User: The target is a RelE/ParE family toxin from a type II toxin-antitoxin system of Trichonephila, and the binder is a nanobody. Everything said here about structure or binding is computed, and none of it has been measured. Residues are numbered sequentially along each chain shown.

Target sequence (possibly one domain of the protein): MYTIVYAKTARDIFSNLCGRQKDHLELTKEKLVEDPYRHSKPLKGKDHKGVRSARFGRHRILLRVDQEMSQVTIVGGDDRGRVYLH

Starting nanobody: QVKLEESGGGLVQAGRSLRLSCAASEHLSGFSALGWFRQAPGKERESVAVIQVIDGSTSYADSVKGRFTISRDNAKKTLYLQMNSLKPEDTAVYYCAASRAGYRISKSWGQGTQVTVSS

Here is the predicted structure of the unmutated complex.
Amino acid sequence: MYTIVYAKTARDIFSNLCGRQKDHLELTKEKLVEDPYRHSKPLKGKDHKGVRSARFGRHRILLRVDQEMSQVTIVGGDDRGRVYLH
Amino acid sequence: QVKLEESGGGLVQAGRSLRLSCAASEHLSGFSALGWFRQAPGKERESVAVIQVIDGSTSYADSVKGRFTISRDNAKKTLYLQMNSLKPEDTAVYYCAASRAGYRISKSWGQGTQVTVSS
């Protein structure tokens, strides 16, 4: 069971979601709490080593997993088919 | 750059207790998670206990659950591990670790303190 935290630079990335989109985000986060590896996929590319993505609707959560500390860190998101890391 | 220094290890008879301390050079509130890990000879390092800074929730390895307790004193910048009912299987070098949640996860480790439990 994992704890979800936001990287400082990603803290507000989903602040503009509507109610239904927020509900989808929270359901996806519940799945990540249970098993982040089952509910995300590795993001390809040299500059994205260790970054995984999980979908909710047309959006993506970009995350890292620290299994040793039981943490999922949200590091970015995709709000228009583009990936924002930072 | 953060310095973590473990203390409190030693030789102890099975069934007795020890308390480990980990002094940090920075406020503990600046980290996202703090934990104790251990490594026995010839084995991989394993997680023993972790505390999540944001909400104070704790997790334990199954082998120590009910016997070990992680805690902290923010004013003293110190993380603790209370180890009760020690068993020979608990013999290991114990490490304190602290991580920061960022774009890249940053983890810092102490030098370790030896705990040896005799029958």

The first design carries two CDR3 mutations, Ala101Met and Ile105Thr. How does it fare?

Expert: It shows a large predicted loss, so the starting nanobody remains the current lead. There, Ala101 sits against the target's Val5 and Thr73, while Ile105 lies on the target's Arg64 and Asp66. With both mutations, the model no longer places the nanobody reliably on the target. Met101 may be too bulky for a spot that holds only a methyl group, but the pair doesn't show which mutation matters.

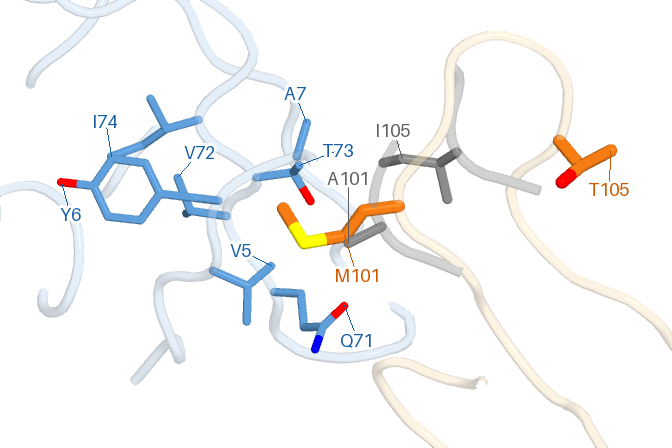
Close-up of Ala101Met and Ile105Thr laid onto the earlier pose, with old side chains gray, new ones orange and target residues, including Val5, Gln71 and Thr73, blue. In every panel, a dashed line is a polar contact in that particular model; the discussion ignores those that don't recur across predictions.

User: The next design combines Ala33Leu in CDR1 with Tyr103Phe in CDR3. Does losing the tyrosine's hydroxyl matter?

Expert: Predicted binding is far weaker, though the hydroxyl can't be singled out. In the current lead, Ala33 packs against the target's Met69 and Gln71. Tyr103's side chain hydrogen-bonds to the backbone of the target's Asp47 and rests on Leu85, and its own backbone bonds to Arg64. Phe103 can't make the hydroxyl's bond, but Leu33 also adds bulk at a close contact. No dependable pose emerges, and the lead stays unchanged.

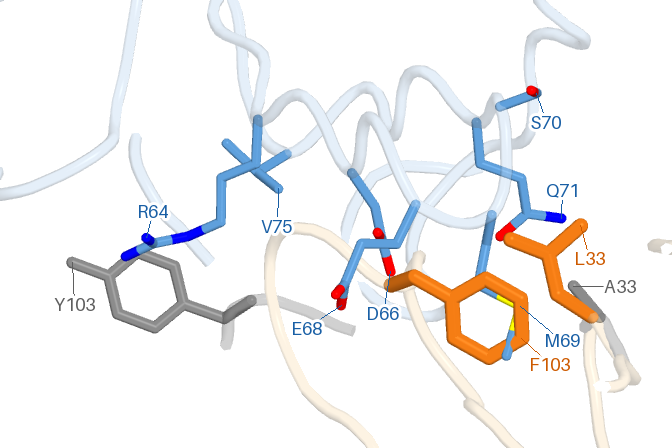
Close-up of Ala33Leu and Tyr103Phe laid onto the earlier pose, near the target's Arg64, Met69 and Gln71.

User: What about Ala97Gln with Ser99Val, both in CDR3?

Expert: This pair also brings a large predicted loss, and neither mutation is kept. Ala97 only grazes the target's Met69 in the current lead, while Ser99 packs against it. The altered nanobody has no trustworthy placement, so its new contacts are unknown. Gln97 may put too large and polar a group beside Met69, but Val99 could equally be at fault.

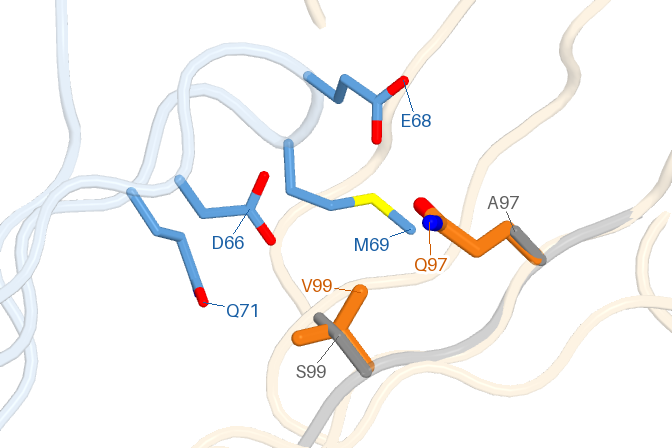
Close-up of Ala97Gln and Ser99Val laid onto the earlier pose, with the target's Asp66, Glu68, Met69 and Gln71.

User: Now Ser57Arg in CDR2 comes with Tyr103Trp in CDR3. Can the larger aromatic ring take over from tyrosine?

Expert: Not in this combination: predicted binding is much weaker, and the lead stands. Ser57 has only a marginal contact with the target's Thr3, whereas Tyr103 reaches Asp47, Arg64 and Leu85. Trp103 keeps an aromatic ring but is larger, and Arg57 adds a long, charged chain. The model can't settle on a pose, so the contacts don't reveal which change is harmful.

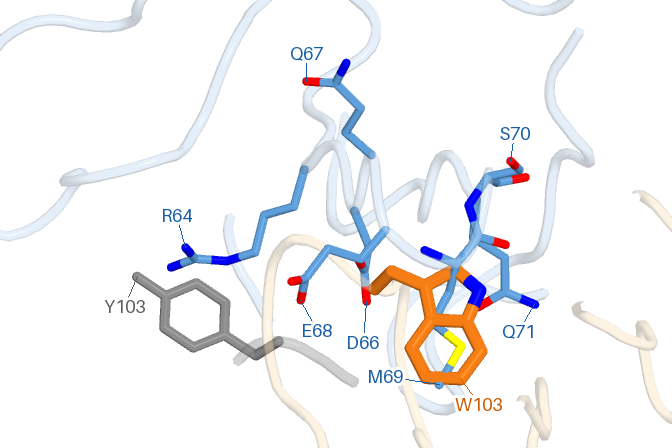
Close-up of Tyr103Trp laid onto the earlier pose, with target residues including Arg64, Glu68 and Met69.

User: Next are Ser99Arg and Ser106Gln, again in CDR3. What is the prediction?

Expert: A large loss is predicted, so both serines stay. Ser99 packs on the target's Met69, while Ser106 has no lasting contact with the target. Since the new design isn't placed with confidence, there are no reliable contacts to explain the result or to separate Arg99 from Gln106.

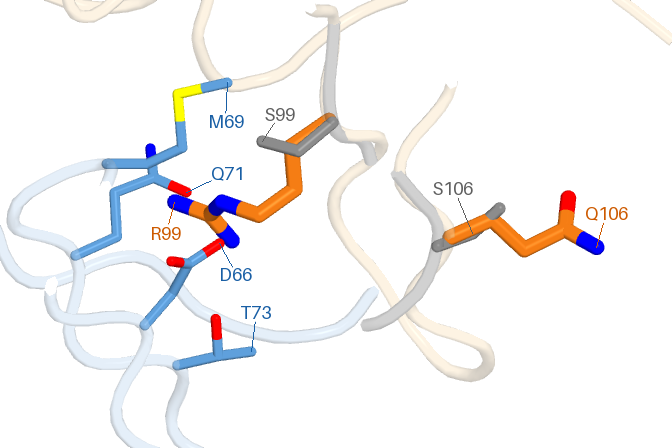
Close-up of Ser99Arg and Ser106Gln laid onto the earlier pose, near the target's Asp66, Met69, Gln71 and Thr73.

User: The following design has Ser32His in CDR1 and Tyr103Asp in CDR3. Both new side chains are polar. Is that enough?

Expert: No, the design falls far behind the current lead in predicted binding. Ser32 hydrogen-bonds to the target's Gln71 through both its backbone and its side chain, and Tyr103 has the contacts described earlier. His32 is polar but much bigger than serine, which may disturb that close pairing. Asp103 changes at the same time, and without a credible pose the blame can't be divided.

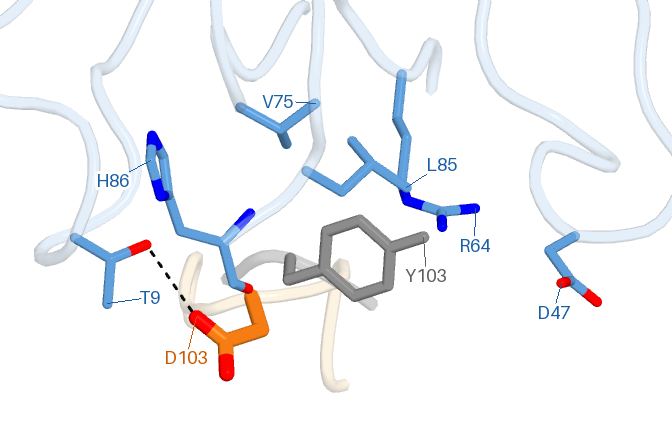
Close-up of Tyr103Asp, with target residues including Asp47, Arg64 and Leu85.

User: Ala33Leu now appears alone. What does it do without the change at Tyr103?

Expert: Alone, it still gives a large predicted loss, and Ala33 is retained. Alanine fits against the target's Met69 and Gln71, but with Leu33 the model loses its confident placement. The likely reason is size: leucine is greasy enough for Met69 but takes up more room. This mutation is therefore sufficient to account for the earlier failure with Phe103, which leaves Phe103 itself unjudged.

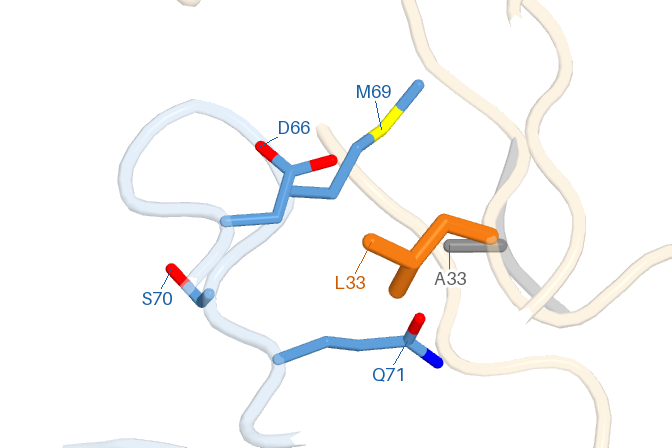
Close-up of Ala33Leu laid onto the earlier pose, with the target's Asp66, Met69, Ser70 and Gln71.

User: And Ser32Lys, also on its own?

Expert: Predicted binding drops sharply, so Ser32 stays too. Its small hydroxyl side chain and its backbone both bond to the target's Gln71. Lysine is much longer and carries a charge, and the modelled complex is no longer dependable. As with His32, extra size at this close contact is a plausible cause, and here no second mutation clouds the result.

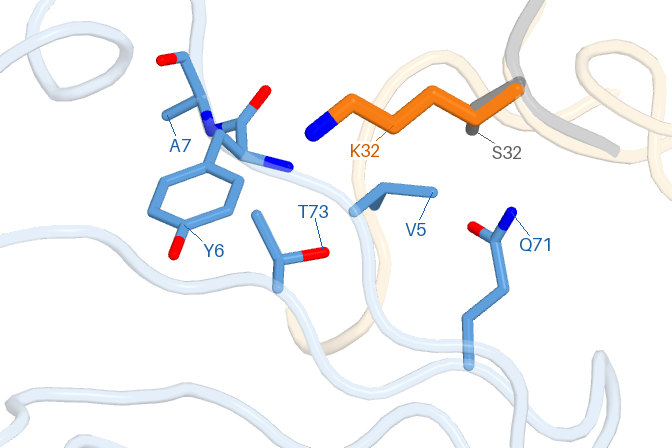
Close-up of Ser32Lys laid onto the earlier pose, near the target's Val5, Gln71 and Thr73.

User: Ala101Val is a smaller step than the methionine seen before. Is it tolerated?

Expert: It isn't, according to the prediction: the loss is again large, and Ala101 remains in the lead. The alanine lies against the target's Val5 and Thr73. Valine is only modestly larger and just as nonpolar, yet no firm pose survives. That suggests little spare room at this position, a reading that also fits the design with Met101.

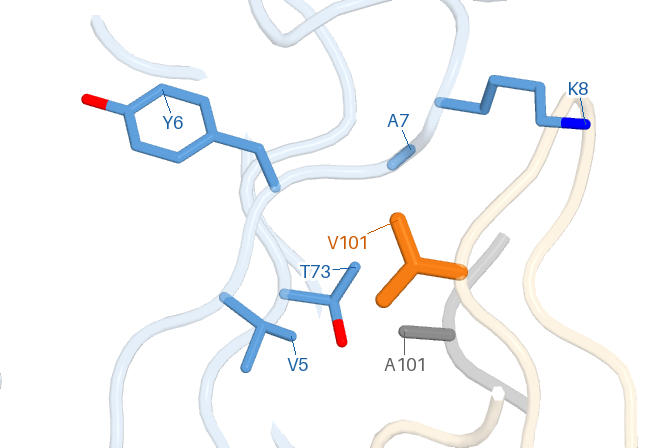
Close-up of Ala101Val, with the target's Val5, Tyr6, Ala7, Lys8 and Thr73.

User: Val50Ile in CDR2 is paired with Tyr103Ala. How much does removing the tyrosine's side chain cost?

Expert: Taken together, the mutations leave predicted binding about the same, and the current lead isn't replaced. Ile50 still packs on the target's Met69, as Val50 did. Ala103 loses the side-chain contacts with Asp47 and Leu85 but keeps its backbone hydrogen bond to Arg64. Gln52 also gains a bond to the backbone of the target's Ser70. Tyr103's side chain may matter little, or other changes may offset its loss.

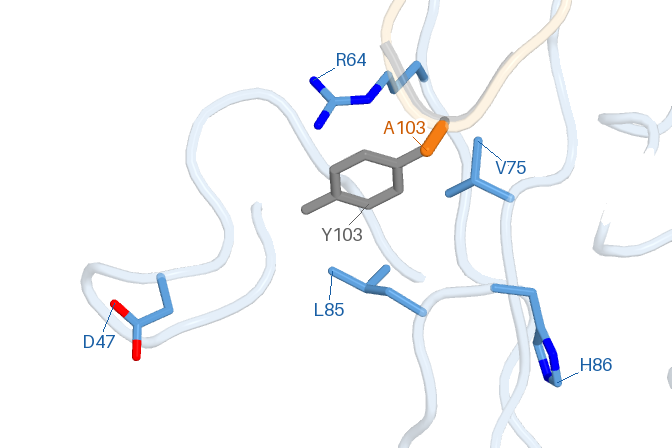
Close-up of Tyr103Ala, with the target's Asp47, Arg64, Val75, Leu85 and His86.

User: Ser99Arg returns, this time with Asp55Asn in CDR2 rather than Ser106Gln. What happens?

Expert: This design has a clear predicted gain and becomes the current lead, carrying Asn55 and Arg99. Ser99 only packed on the target's Met69. Arg99 keeps that contact, forms a salt bridge with Asp66, and hydrogen-bonds to Gln71 and Thr73. Asp55 had no steady contact, and Asn55 merely brushes Thr3. Arg99's positive charge facing Asp66 is the likelier source of the gain, but the two mutations aren't tested apart.

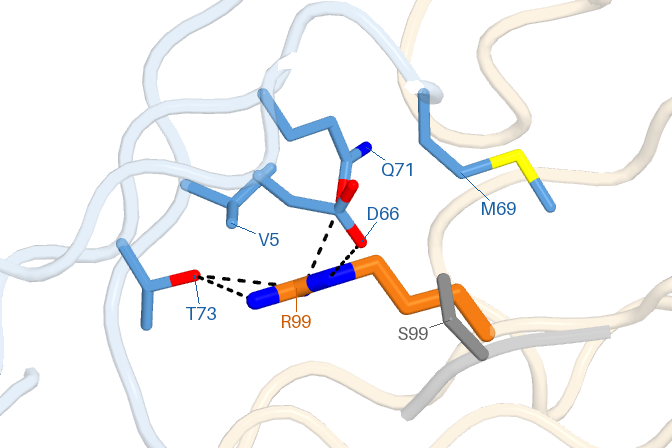
Close-up of Ser99Arg, with the target's Val5, Asp66, Met69, Gln71 and Thr73.

User: On that lead, Ala98His and Gly102Phe put two rings into CDR3. Do they find something to stack on?

Expert: The model shows no such benefit: it predicts a large loss, and neither ring is carried forward. Ala98 lightly touches the target's Met69, and Gly102 skims Ala7, Thr73 and Val75. Both sites hold very small residues near the target, so crowding is a reasonable inference. The pose is too uncertain to say which ring does more harm.

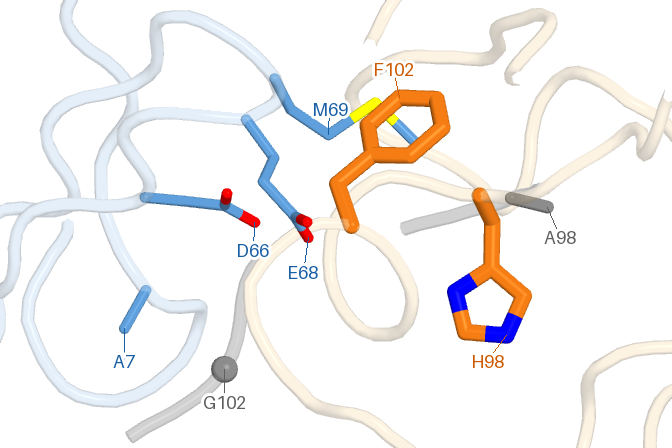
Close-up of Ala98His and Gly102Phe laid onto the earlier pose, with the target's Ala7, Asp66, Glu68 and Met69.

User: Ser32Asp and Val50His come next, in CDR1 and CDR2. Is either position more forgiving now?

Expert: The pair gives no sign of it, as predicted binding is far weaker and the lead keeps Ser32 and Val50. Ser32 still bonds to the target's Gln71, and Val50 still packs on Met69. Neither new side chain has a dependable position. His50 replaces a nonpolar surface with a larger, more polar one, a poorer match for Met69 than the Ile50 seen before, but Asp32 could also be responsible.

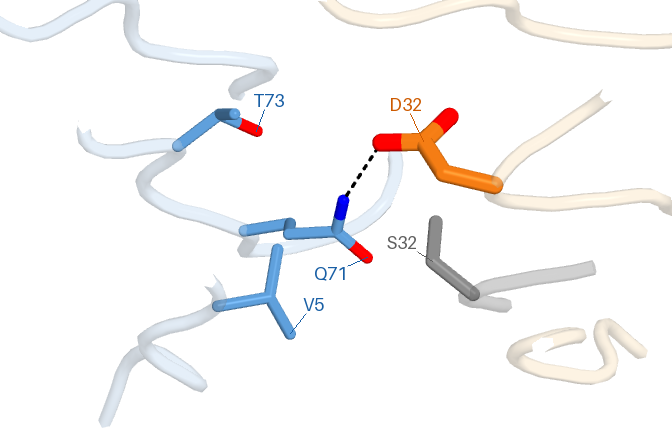
Close-up of Ser32Asp, with the target's Val5, Gln71 and Thr73.

User: What if Arg99Gln removes the new charge while Tyr103Arg adds one?

Expert: The exchange brings a large predicted loss, so Arg99 and Tyr103 are kept. Gln99 still packs on the target's Asp66 and Met69 and bonds to Gln71, but the salt bridge to Asp66 and the bond to Thr73 are gone. Arg103 retains the backbone bond to Arg64 but not tyrosine's packing on Val75 and His86. Ala33 and Gln52 also lose their packing on Gln71. The missing charge pair at Asp66 probably contributes, though its share can't be isolated.

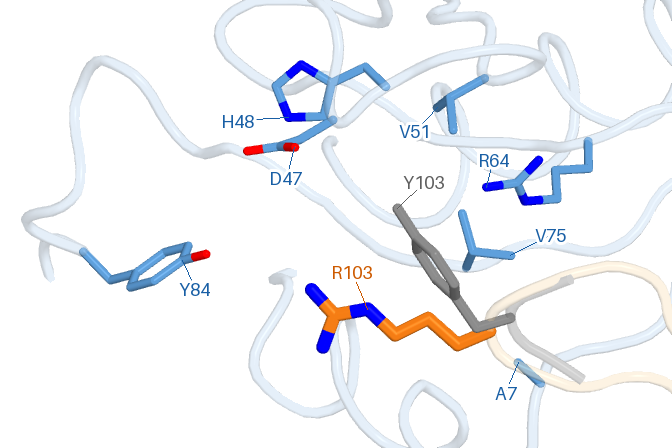
Close-up of Tyr103Arg, with target residues including Asp47, Arg64 and Val75.

User: Gly102Val and Ile105Arg are the next CDR3 mutations. Does Ile105 have to be greasy?

Expert: The result is consistent with that but doesn't prove it: the predicted loss is large, and the lead is unchanged. Ile105 packs on the target's Arg64 and Asp66, while Gly102 grazes neighbouring residues. Arg105, like the earlier Thr105, gives up isoleucine's nonpolar surface. Val102 adds bulk where glycine had none, so either change could be why the model loses its confident pose.

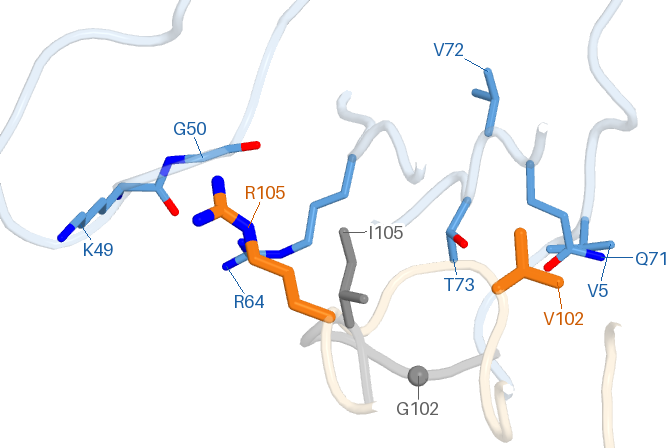
Close-up of Gly102Val and Ile105Arg laid onto the earlier pose, with target residues including Val5, Arg64 and Thr73.

User: Arg104Glu reverses a charge in CDR3, with no other mutation. Which way does it go?

Expert: Predicted binding is plainly stronger, and Glu104 joins Asn55 and Arg99 in the current lead. Arg104 was only just in contact with the target's Arg64, a residue of the same charge. Glu104 forms a salt bridge with it instead. Lys107 also gains packing on the target's Glu68. Replacing like charges with opposite ones is the simplest explanation, and this gain belongs to a single mutation.

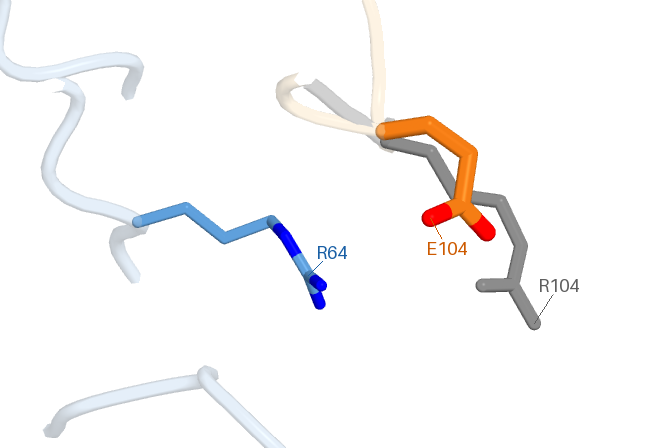
Close-up of Arg104Glu beside the target's Arg64.

User: Gln52Asn shortens a CDR2 side chain but keeps its amide. Is the chemistry enough?

Expert: By this prediction it isn't: the loss is large, and Gln52 stays. Its side chain hydrogen-bonds to the target's Gln71 and to the backbone of Met69, and it packs on Thr3. Asn52 still packs on Thr3 and gains a bond to it, but both of the other bonds disappear. Ile105 picks up packing on Val65, which evidently doesn't compensate. The shorter side chain probably falls short of the partners that glutamine reaches.

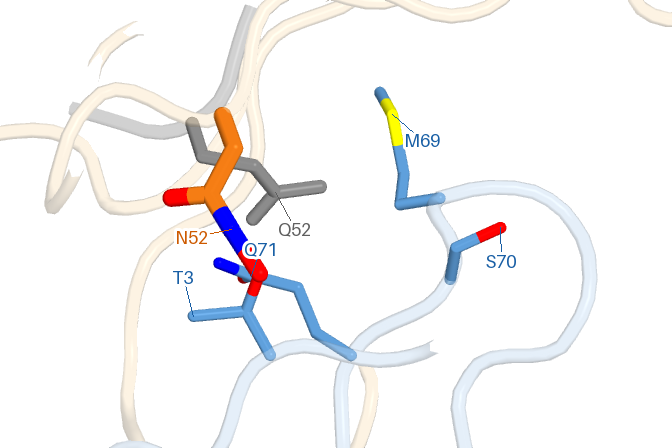
Close-up of Gln52Asn, with the target's Thr3, Met69, Ser70 and Gln71.

User: Ile54Leu in CDR2 is combined with Lys107Tyr in CDR3. Lys107 has salt bridges to lose. Does tyrosine make up for them?

Expert: The pair gives a clear predicted gain, and both mutations enter the lead. Lys107 formed salt bridges with the target's Asp66 and Glu68. Tyr107 hydrogen-bonds to Asp66 instead and packs on Asp66 and Met69. Leu54 shifts a slight contact from Thr3 and Val5 to Ile4, and the backbones of Ala101 and the target's Lys8 now bond. Tyrosine's mix of aromatic surface and hydroxyl suits this spot, but Leu54's share remains unknown.

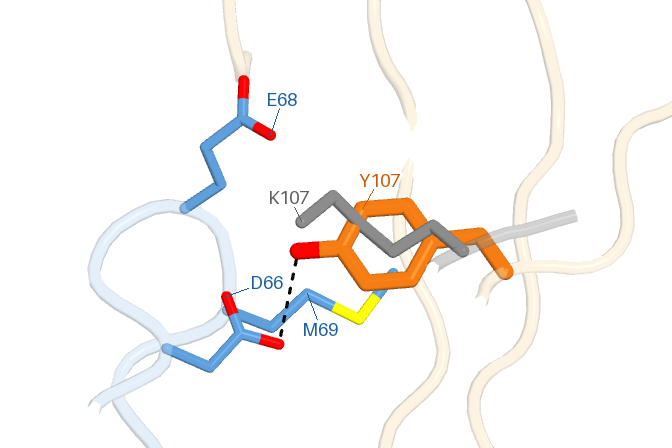
Close-up of Lys107Tyr, with the target's Asp66, Glu68 and Met69.

User: Which design is best overall, and how does it compare with the start?

Expert: The best is this last lead, with Ile54Leu, Asp55Asn, Ser99Arg, Arg104Glu and Lys107Tyr. It has a large predicted gain over the starting nanobody, and its modelled interface is held with moderate confidence.

Final nanobody: QVKLEESGGGLVQAGRSLRLSCAASEHLSGFSALGWFRQAPGKERESVAVIQVLNGSTSYADSVKGRFTISRDNAKKTLYLQMNSLKPEDTAVYYCAARRAGYEISYSWGQGTQVTVSS

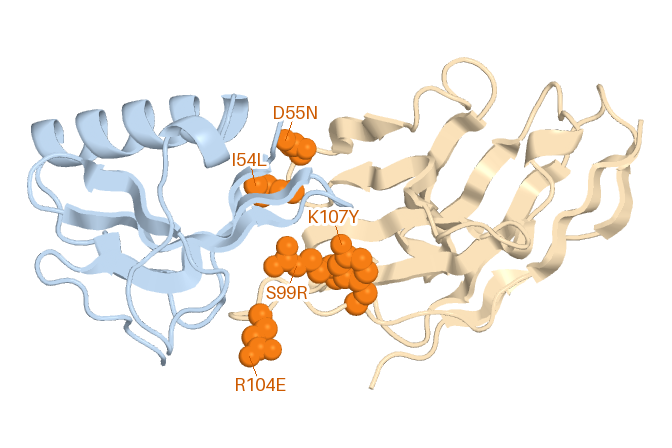
The whole final complex, with the target pale blue, the nanobody pale orange and the side chains that differ from the start shown as orange spheres.

User: What, then, does this target want from a binder?

Expert: The predictions favor a close fit around the target's Met69 and Gln71, flanked by matched charges. Small residues suit positions 33 and 101, where larger nonpolar ones fail even alone. Ser32 is best kept small and hydroxyl-bearing, and Gln52 needs its full length. Val50 should stay nonpolar; isoleucine looks acceptable there, though it was tested only alongside Ala103.

For charge, the predictions favor Glu104 opposite the target's Arg64, the clearest single improvement. Arg99 opposite Asp66 looks favorable, but it came with Asn55 and failed alongside Gln106. Tyr107 also seems to suit Asp66 and Met69, with Leu54's part unresolved. Ile105 is probably best left nonpolar, since both polar replacements failed, though always with a partner mutation.

The predictions advise against bulk at Gly102, again with the doubt that comes from paired mutations. Position 103 is less clear: alanine was tolerated in one pair, while phenylalanine, tryptophan, aspartate and arginine appeared only in losing pairs. Its backbone contact with the target's Arg64 may matter more than its side chain.